# Fitting a nanobody to a bacterial beta helix

A lone arginine supplies the only positively charged side chain in a site otherwise rich in threonine, glycine and nonpolar residues. It sits on a strand of the target, a right-handed beta helix domain-containing protein from unclassified Acidobacteriota. All structures and binding effects described here are predicted, and none is measured.

Target sequence: MQTVKAFVVGALAGTALMLSATSAHGEDISGTIVRTLMLSENTRLIGDVTCNVTGAPCIAFGAPNIALNLNGFTLTGPNDAATGCKGTSVGTETGISTNGQSNVGVRGPGVVQRFQGDGILFLGTAKGWVQGVTTTTNCMSGIRINPTSSGISVESNVSVRNGAAAAACGGI

Starting nanobody (VHH): EVQLVESGGGLVQPGRSLTLSCAASGFTVSSSFNGWYRQAPGKQRELVAAILGTITYYADSVKGRFTISRDNAKNSIYLQMNSLRPEDTALYYCAADVFSRSEVYWGQGTQVTVSS

Predicted starting complex, target first:
């Protein structure tokens, strides 16, 4: 909450702020990810993201002290909405993995969906957070905190229809 | 039954190398998160290196010196430790987050002592 300037900027100049929409940040992403995207700086979505990564996470943190801002967009894994999960879950195919990085987090609003593993996975992370995120139709947990992680804040999230490893995940 | 068995620890001089091995049974290492942790006396257990799919992690204190790897055919995880220092002295544990069971399993640990 410390850099409320982006929030204040939004309040100060409605039309002008729309024209200066690029806040100070690291990287903007959209489109299709085909190899794990390792985050080295603060990152935000500027459109929906589709993940076609097999055997590994779609997005992983590669540095401490950074955040991923979903910015109201959707991160979608490879599962077909109509057919769901492909038998046994594939835990390595996580939507977002903290990958041992500390002081990292994921900010909503936004959706993480249709991954073969967890939507968001905290692994070996000291001090992390996830806030305002909807996780749905992931074949394992929506948000999973591995026991080797600590100091993880989970606030204002929605987790629905996750964890159907033996059943169709995301099936209608 | 899930088991993790570490081996390869020992007493070595500073600057030397060791390879730790972790033989897994009861699950497939390629379908899990695997990590090496260490705990020195009086200290908290810390994550040293990890592998998830093709993605690796290393603690800052070991980057460039330690390498984690996985051999799917042998269902084993390795930690190559080069340029060992006295501060690397610890009990090293292999751990696996076995996704199909939603549980983390630990080996018994293998002692590494770096001393003259």
């Amino acid at each position: 909450m410390q850099t409320v300037k982006a929030f204040v900027v939004g309040a100060l100049a409605g039309t002008a702020l729309m024209l200066s929409a690029t806040s100070a940040h690291g990287e903007d992403i959209s489109g299709t990810i085909v190899r794990t995207l390792m985050l080295s700086e603060n990152t935000r979505l500027i459109g929906d993201v589709t993940c076609n990564v097999t055997g590994a996470p779609c997005i992983a943190f590669g540095a401490p002290n950074i955040a991923l801002n979903l910015n109201g967009f959707t991160l979608t894994g490879p599962n077909d909405a109509a057919t769901g999960c492909k038998g046994t879950s594939v835990g390595t195919e996580t939507g977002i993995s903290t990958n041992g990085q500390s002081n990292v987090g994921v900010r909503g609003p936004g959706v993480v969906q249709r991954f073969q593993g967890d939507g968001i996975l905290f692994l070996g992370t000291a001090k992390g957070w996830v806030q305002g995120v909807t996780t749905t139709t992931n074949c394992m947990s929506g948000i999973r905190i591995n026991p080797t992680s600590s100091g993880i804040s989970v606030e204002s999230n929605v987790s629905v229809r996750n964890g159907a490893a033996a059943a169709a995940c995301g099936g209608i | 039954e899930v088991q993790l068995v570490e081996s390869g620890g020992g007493l070595v001089q500073p600057g030397r190398s060791l390879t730790l091995s972790c033989a897994a049974s009861g699950f497939t290492v390629s379908s899990s998160f695997n990590g090496w942790y260490r705990q020195a006396p009086g200290k908290q257990r810390e994550l040293v290196a990890a592998i998830l799919g093709t993605i690796t992690y290393y603690a800052d204190s070991v980057k460039g010196r330690f390498t984690i790897s996985r051999d799917n055919a042998k269902n084993s995880i390795y930690l190559q430790m080069n340029s060992l220092r006295p501060e690397d002295t610890a009990l090293y544990y292999c751990a696996a987050d076995v996704f199909s069971r939603s549980e983390v399993y630990w080996g018994q640990g293998t002692q590494v002592t770096v001393s003259s």

Numbering runs sequentially along each chain and follows no antibody scheme. The arginine, target Arg144, starts in a salt bridge with binder Asp97 in CDR3, while CDR2 lies against target Thr36, Met38, Pro57 and Asn99. Each step alters the parent, meaning the best design so far.

## Step 1: Y57F, E103G, V104F

With Y57F in CDR2 and E103G and V104F in CDR3, the nanobody is predicted to bind more tightly. Binder residue 57 loses its hydroxyl, stays against target Asn99 and Gly100, and adds Gln101. Binder Phe104 reaches target Thr148 as well as Pro147, while residue 103 has no steady contact before or after. Broader packing may explain the gain, but no single change can be credited. This design becomes the parent.

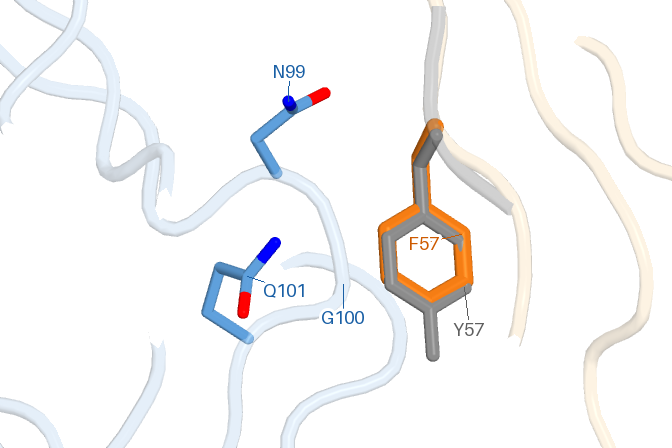
Y57F is shown with the old side chain in gray, the new one in orange, and target Asn99, Gly100 and Gln101 in blue. Throughout, dashed lines are the polar contacts of just the one model drawn; only those that persist from model to model count as bonds in the text.

## Step 2: F99H

F99H in CDR3 makes predicted binding weaker. The parent's phenylalanine rests against target Gly91, Thr92 and Met140, and histidine lets go of Thr92. A smaller, more polar ring probably covers this patch less well.

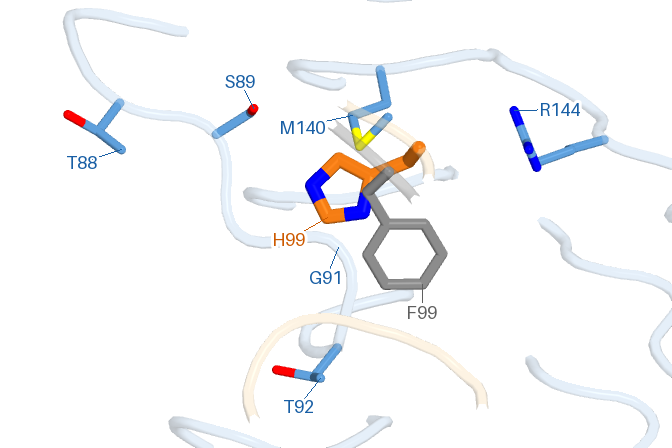
F99H is shown with target Gly91, Thr92, Met140 and Arg144.

## Step 3: L52Y, I55F, T56Y

The CDR2 changes L52Y, I55F and T56Y give a design predicted to bind far worse. In the parent, Leu52 meets target Pro57 and Thr92, Ile55 meets target Thr36 and Met38, and the Thr56 backbone hydrogen-bonds to target Asn99. The variant cannot be placed reliably. The added rings may crowd the surface, though their separate effects are unknown.

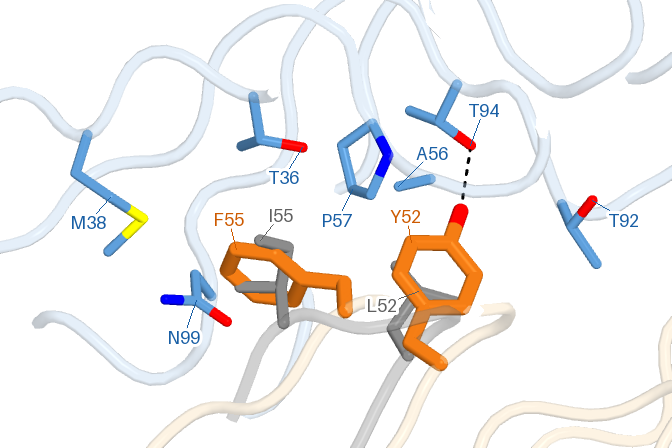
I55F and L52Y appear beside target Thr36, Met38, Pro57 and Thr92.

## Step 4: D97Y

Predicted binding is far weaker with D97Y in CDR3. Tyrosine removes the charge that pairs with target Arg144 and adds a bulky ring. Either could explain why no dependable complex emerges.

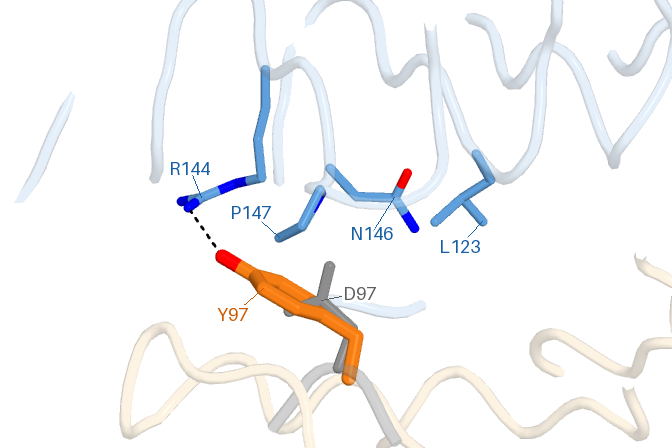
D97Y is drawn with target Leu123, Arg144, Asn146 and Pro147.

## Step 5: I55Y, F57Y, F104Y

Carrying I55Y, F57Y and F104Y, the nanobody is predicted to bind much more weakly. Tyrosines replace the nonpolar side chains facing target Met38, Asn99 and Pro147, respectively, and the binding geometry becomes uncertain. The starting design accommodates Tyr57, which points tentatively to the other changes or to the combination.

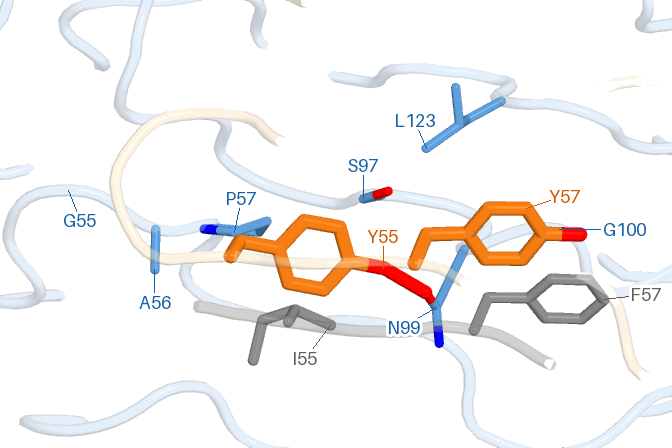
I55Y and F57Y are shown near target Pro57, Asn99 and Gly100.

## Step 6: F104N

The CDR3 variant F104N is predicted to bind worse. Asparagine stays against target Pro147 but loses Thr148, and both it and binder Asp97 gain hydrogen bonds to target Asn146. These apparently do not repay the loss of the ring, perhaps because polar groups must give up water to form them.

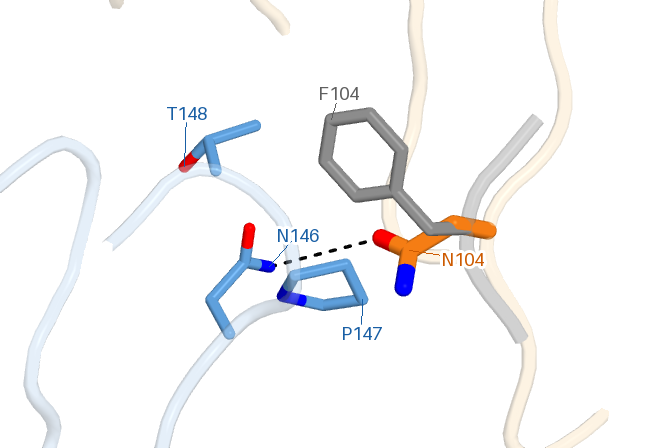
F104N appears with target Asn146, Pro147 and Thr148.

## Step 7: S32L

With S32L in CDR1, predicted binding is much weaker. The parent's serine only grazes target Thr92, yet the leucine variant has no trustworthy placement. So light a contact does not explain the loss, although the loop may need a small residue here.

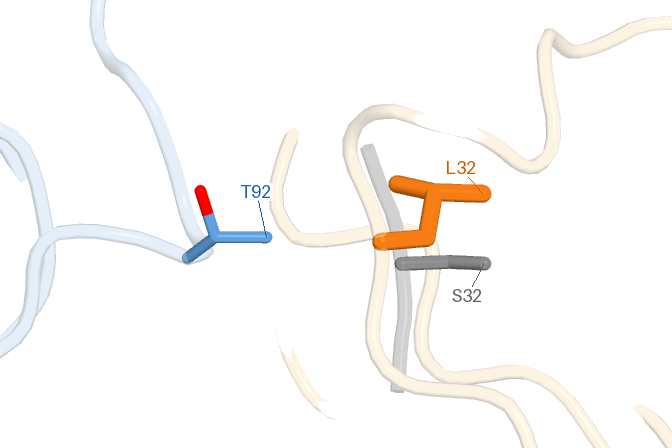
S32L is shown beside target Thr92.

## Step 8: F99K

F99K yields a nanobody predicted to bind far more weakly. A flexible, charged chain replaces the ring on target Gly91, Thr92 and Met140, and the complex is no longer modelled with confidence. As with histidine, lost nonpolar packing is a plausible cause, and nearby target Arg144 may also repel the lysine.

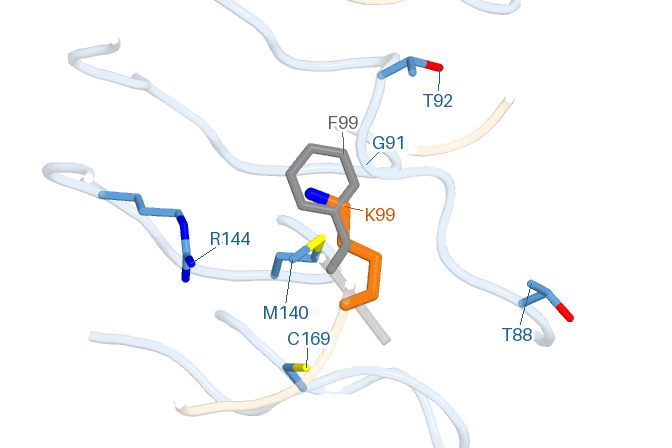
F99K is drawn among target Gly91, Thr92, Met140 and Arg144.

## Step 9: D97E

D97E leaves predicted binding about the same. Glutamate keeps the salt bridge to target Arg144 despite its extra length. Set beside D97Y, this suggests that negative charge matters more than exact reach. The parent keeps Asp97.

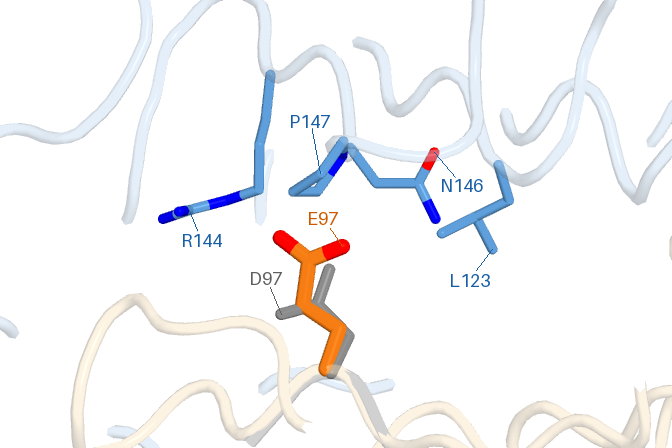
D97E appears with target Leu123, Arg144, Asn146 and Pro147.

## Step 10: F104K

With F104K, the design is predicted to bind far worse. The ring that covers target Pro147 and Thr148 is gone, and no reliable arrangement remains to inspect. Aromatic rings often stack well on proline, which may be why neither lysine nor asparagine substitutes.

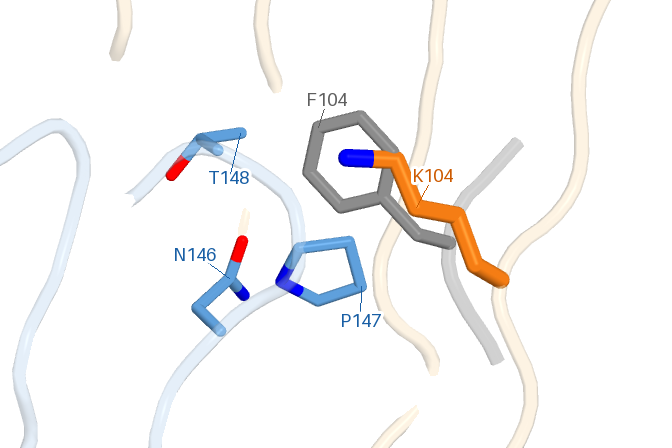
F104K is shown near target Asn146, Pro147 and Thr148.

## Step 11: S32D

Predicted binding is weaker after S32D in CDR1. Aspartate makes no lasting target contact, and binder Phe99 loses its packing against target Thr92. Together with S32L, this hints that a small residue here helps neighbouring side chains settle.

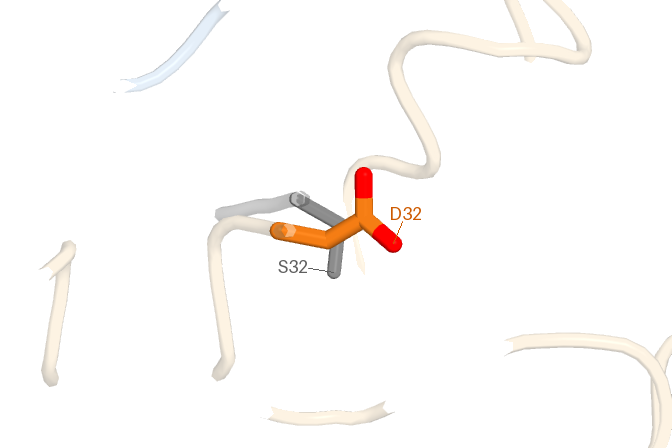
S32D is shown with no target residue close enough to draw.

## Step 12: S102A

The S102A variant is predicted to bind about as well as the parent. Neither side chain at this CDR3 position steadily engages the target, so the hydroxyl seems dispensable. The change is not carried forward.

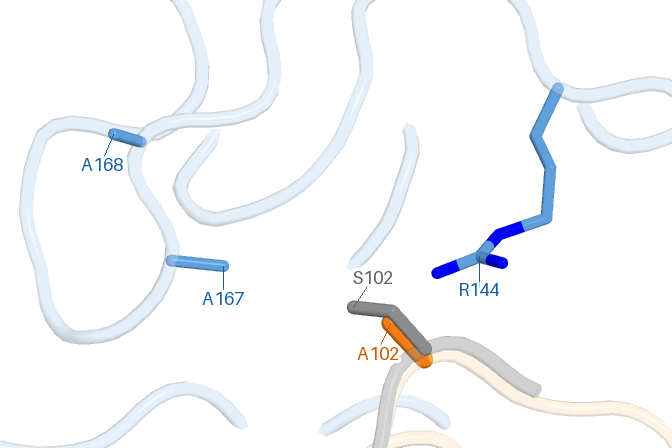
S102A is drawn with target Arg144, Ala167 and Ala168.

## Step 13: S100R

S100R in CDR3 makes predicted binding stronger. Neither serine nor arginine holds a steady contact with the target, so the contacts do not explain the gain. Arg100 joins the parent.

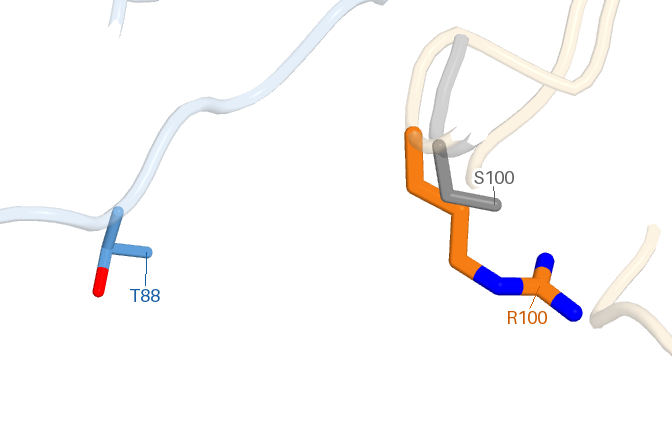
S100R appears with target Thr88.

## Step 14: F57L

With F57L in CDR2, the nanobody is predicted to bind much worse. The parent's ring lies along target Asn99, Gly100 and Gln101, whereas the leucine variant finds no convincing position. Glycine leaves the loop backbone exposed, and a flat phenylalanine or tyrosine ring probably fits it better than a branched chain.

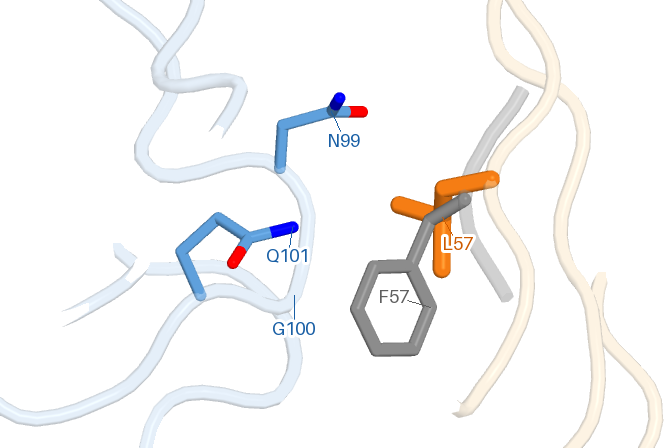
F57L is shown beside target Asn99, Gly100 and Gln101.

## Step 15: S30Q, I55H, F57H

Combining S30Q in CDR1 with I55H and F57H in CDR2 makes predicted binding far weaker. The parent's Ser30 only brushes target Thr92, while its Ile55 and Phe57 cover the patches around target Met38 and Gly100. Polar histidines may suit those patches poorly, but the variant's placement is uncertain and no change is isolated.

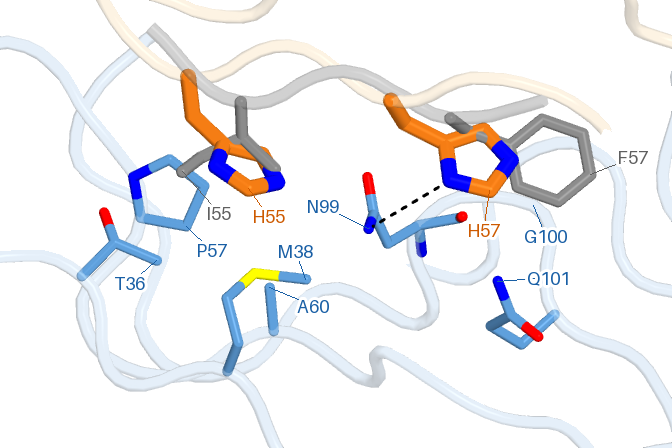
I55H and F57H appear with target Thr36, Met38, Asn99, Gly100 and Gln101.

## Step 16: I55V

The CDR2 variant I55V is predicted to bind better. Valine keeps the contacts with target Thr36 and Met38 and adds Pro57. Being one carbon smaller but still branched and nonpolar, it may let the loop sit closer. Val55 is carried into the parent.

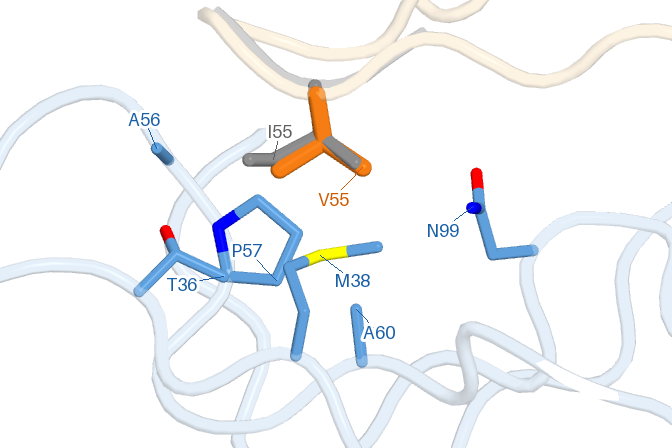
I55V is drawn with target Thr36, Met38 and Pro57.

## Step 17: T54S, V55R, V98L

With T54S and V55R in CDR2 and V98L in CDR3, the design is predicted to bind far more weakly. In the parent, Thr54 lightly touches target Thr36, Gly55 and Ala56, and Val98 skims target Thr88. A long, charged arginine on the Met38 and Pro57 patch of the target is the likeliest cause, but the changes come together and yield no reliable complex.

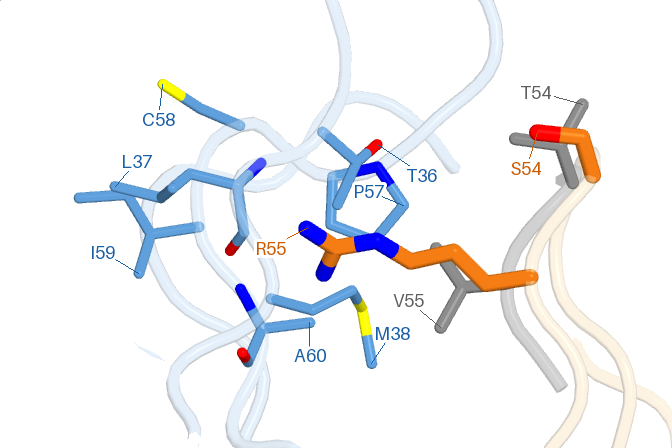
V55R and T54S are laid onto the parent's pose near target Thr36, Met38 and Pro57.

## The final design

The best design is the one from step 16: EVQLVESGGGLVQPGRSLTLSCAASGFTVSSSFNGWYRQAPGKQRELVAAILGTVTFYADSVKGRFTISRDNAKNSIYLQMNSLRPEDTALYYCAADVFRRSGFYWGQGTQVTVSS

It carries I55V, Y57F, S100R, E103G and V104F, and is predicted to bind far more tightly than the starting nanobody. Its interface is modelled with moderate confidence.

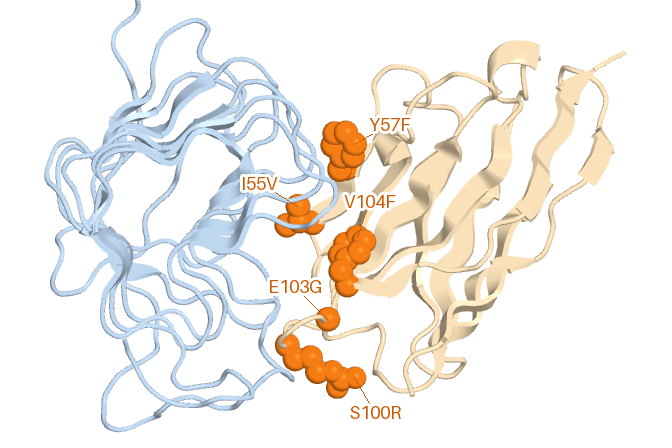
The whole final complex shows the target in pale blue and the binder in pale orange, with side chains that differ from the start as orange spheres.

## What this target wants

The predictions favor an acidic residue at binder position 97, either aspartate or glutamate, to pair with target Arg144. They also favor phenylalanine at binder position 57 along target Asn99 to Gln101, at 99 against target Gly91, Thr92, Leu121 and Met140, and at 104 over target Pro147 and Thr148. Binder position 55 does best with a compact nonpolar side chain, valine, facing target Thr36, Met38 and Pro57. Arginine at binder position 100 helps for reasons the contacts leave open. Binder Phe33, Tyr37, Leu52 and Trp106 also line the interface, but none is varied alone.

The predictions disfavor polar or charged replacements for binder Phe99 and Phe104, even when new hydrogen bonds form. They also count against leucine at binder position 57, tyrosine at 97, and larger residues in place of Ser32. Bulky or charged side chains at binder position 55 look unfavorable too, though that evidence comes only from combined changes.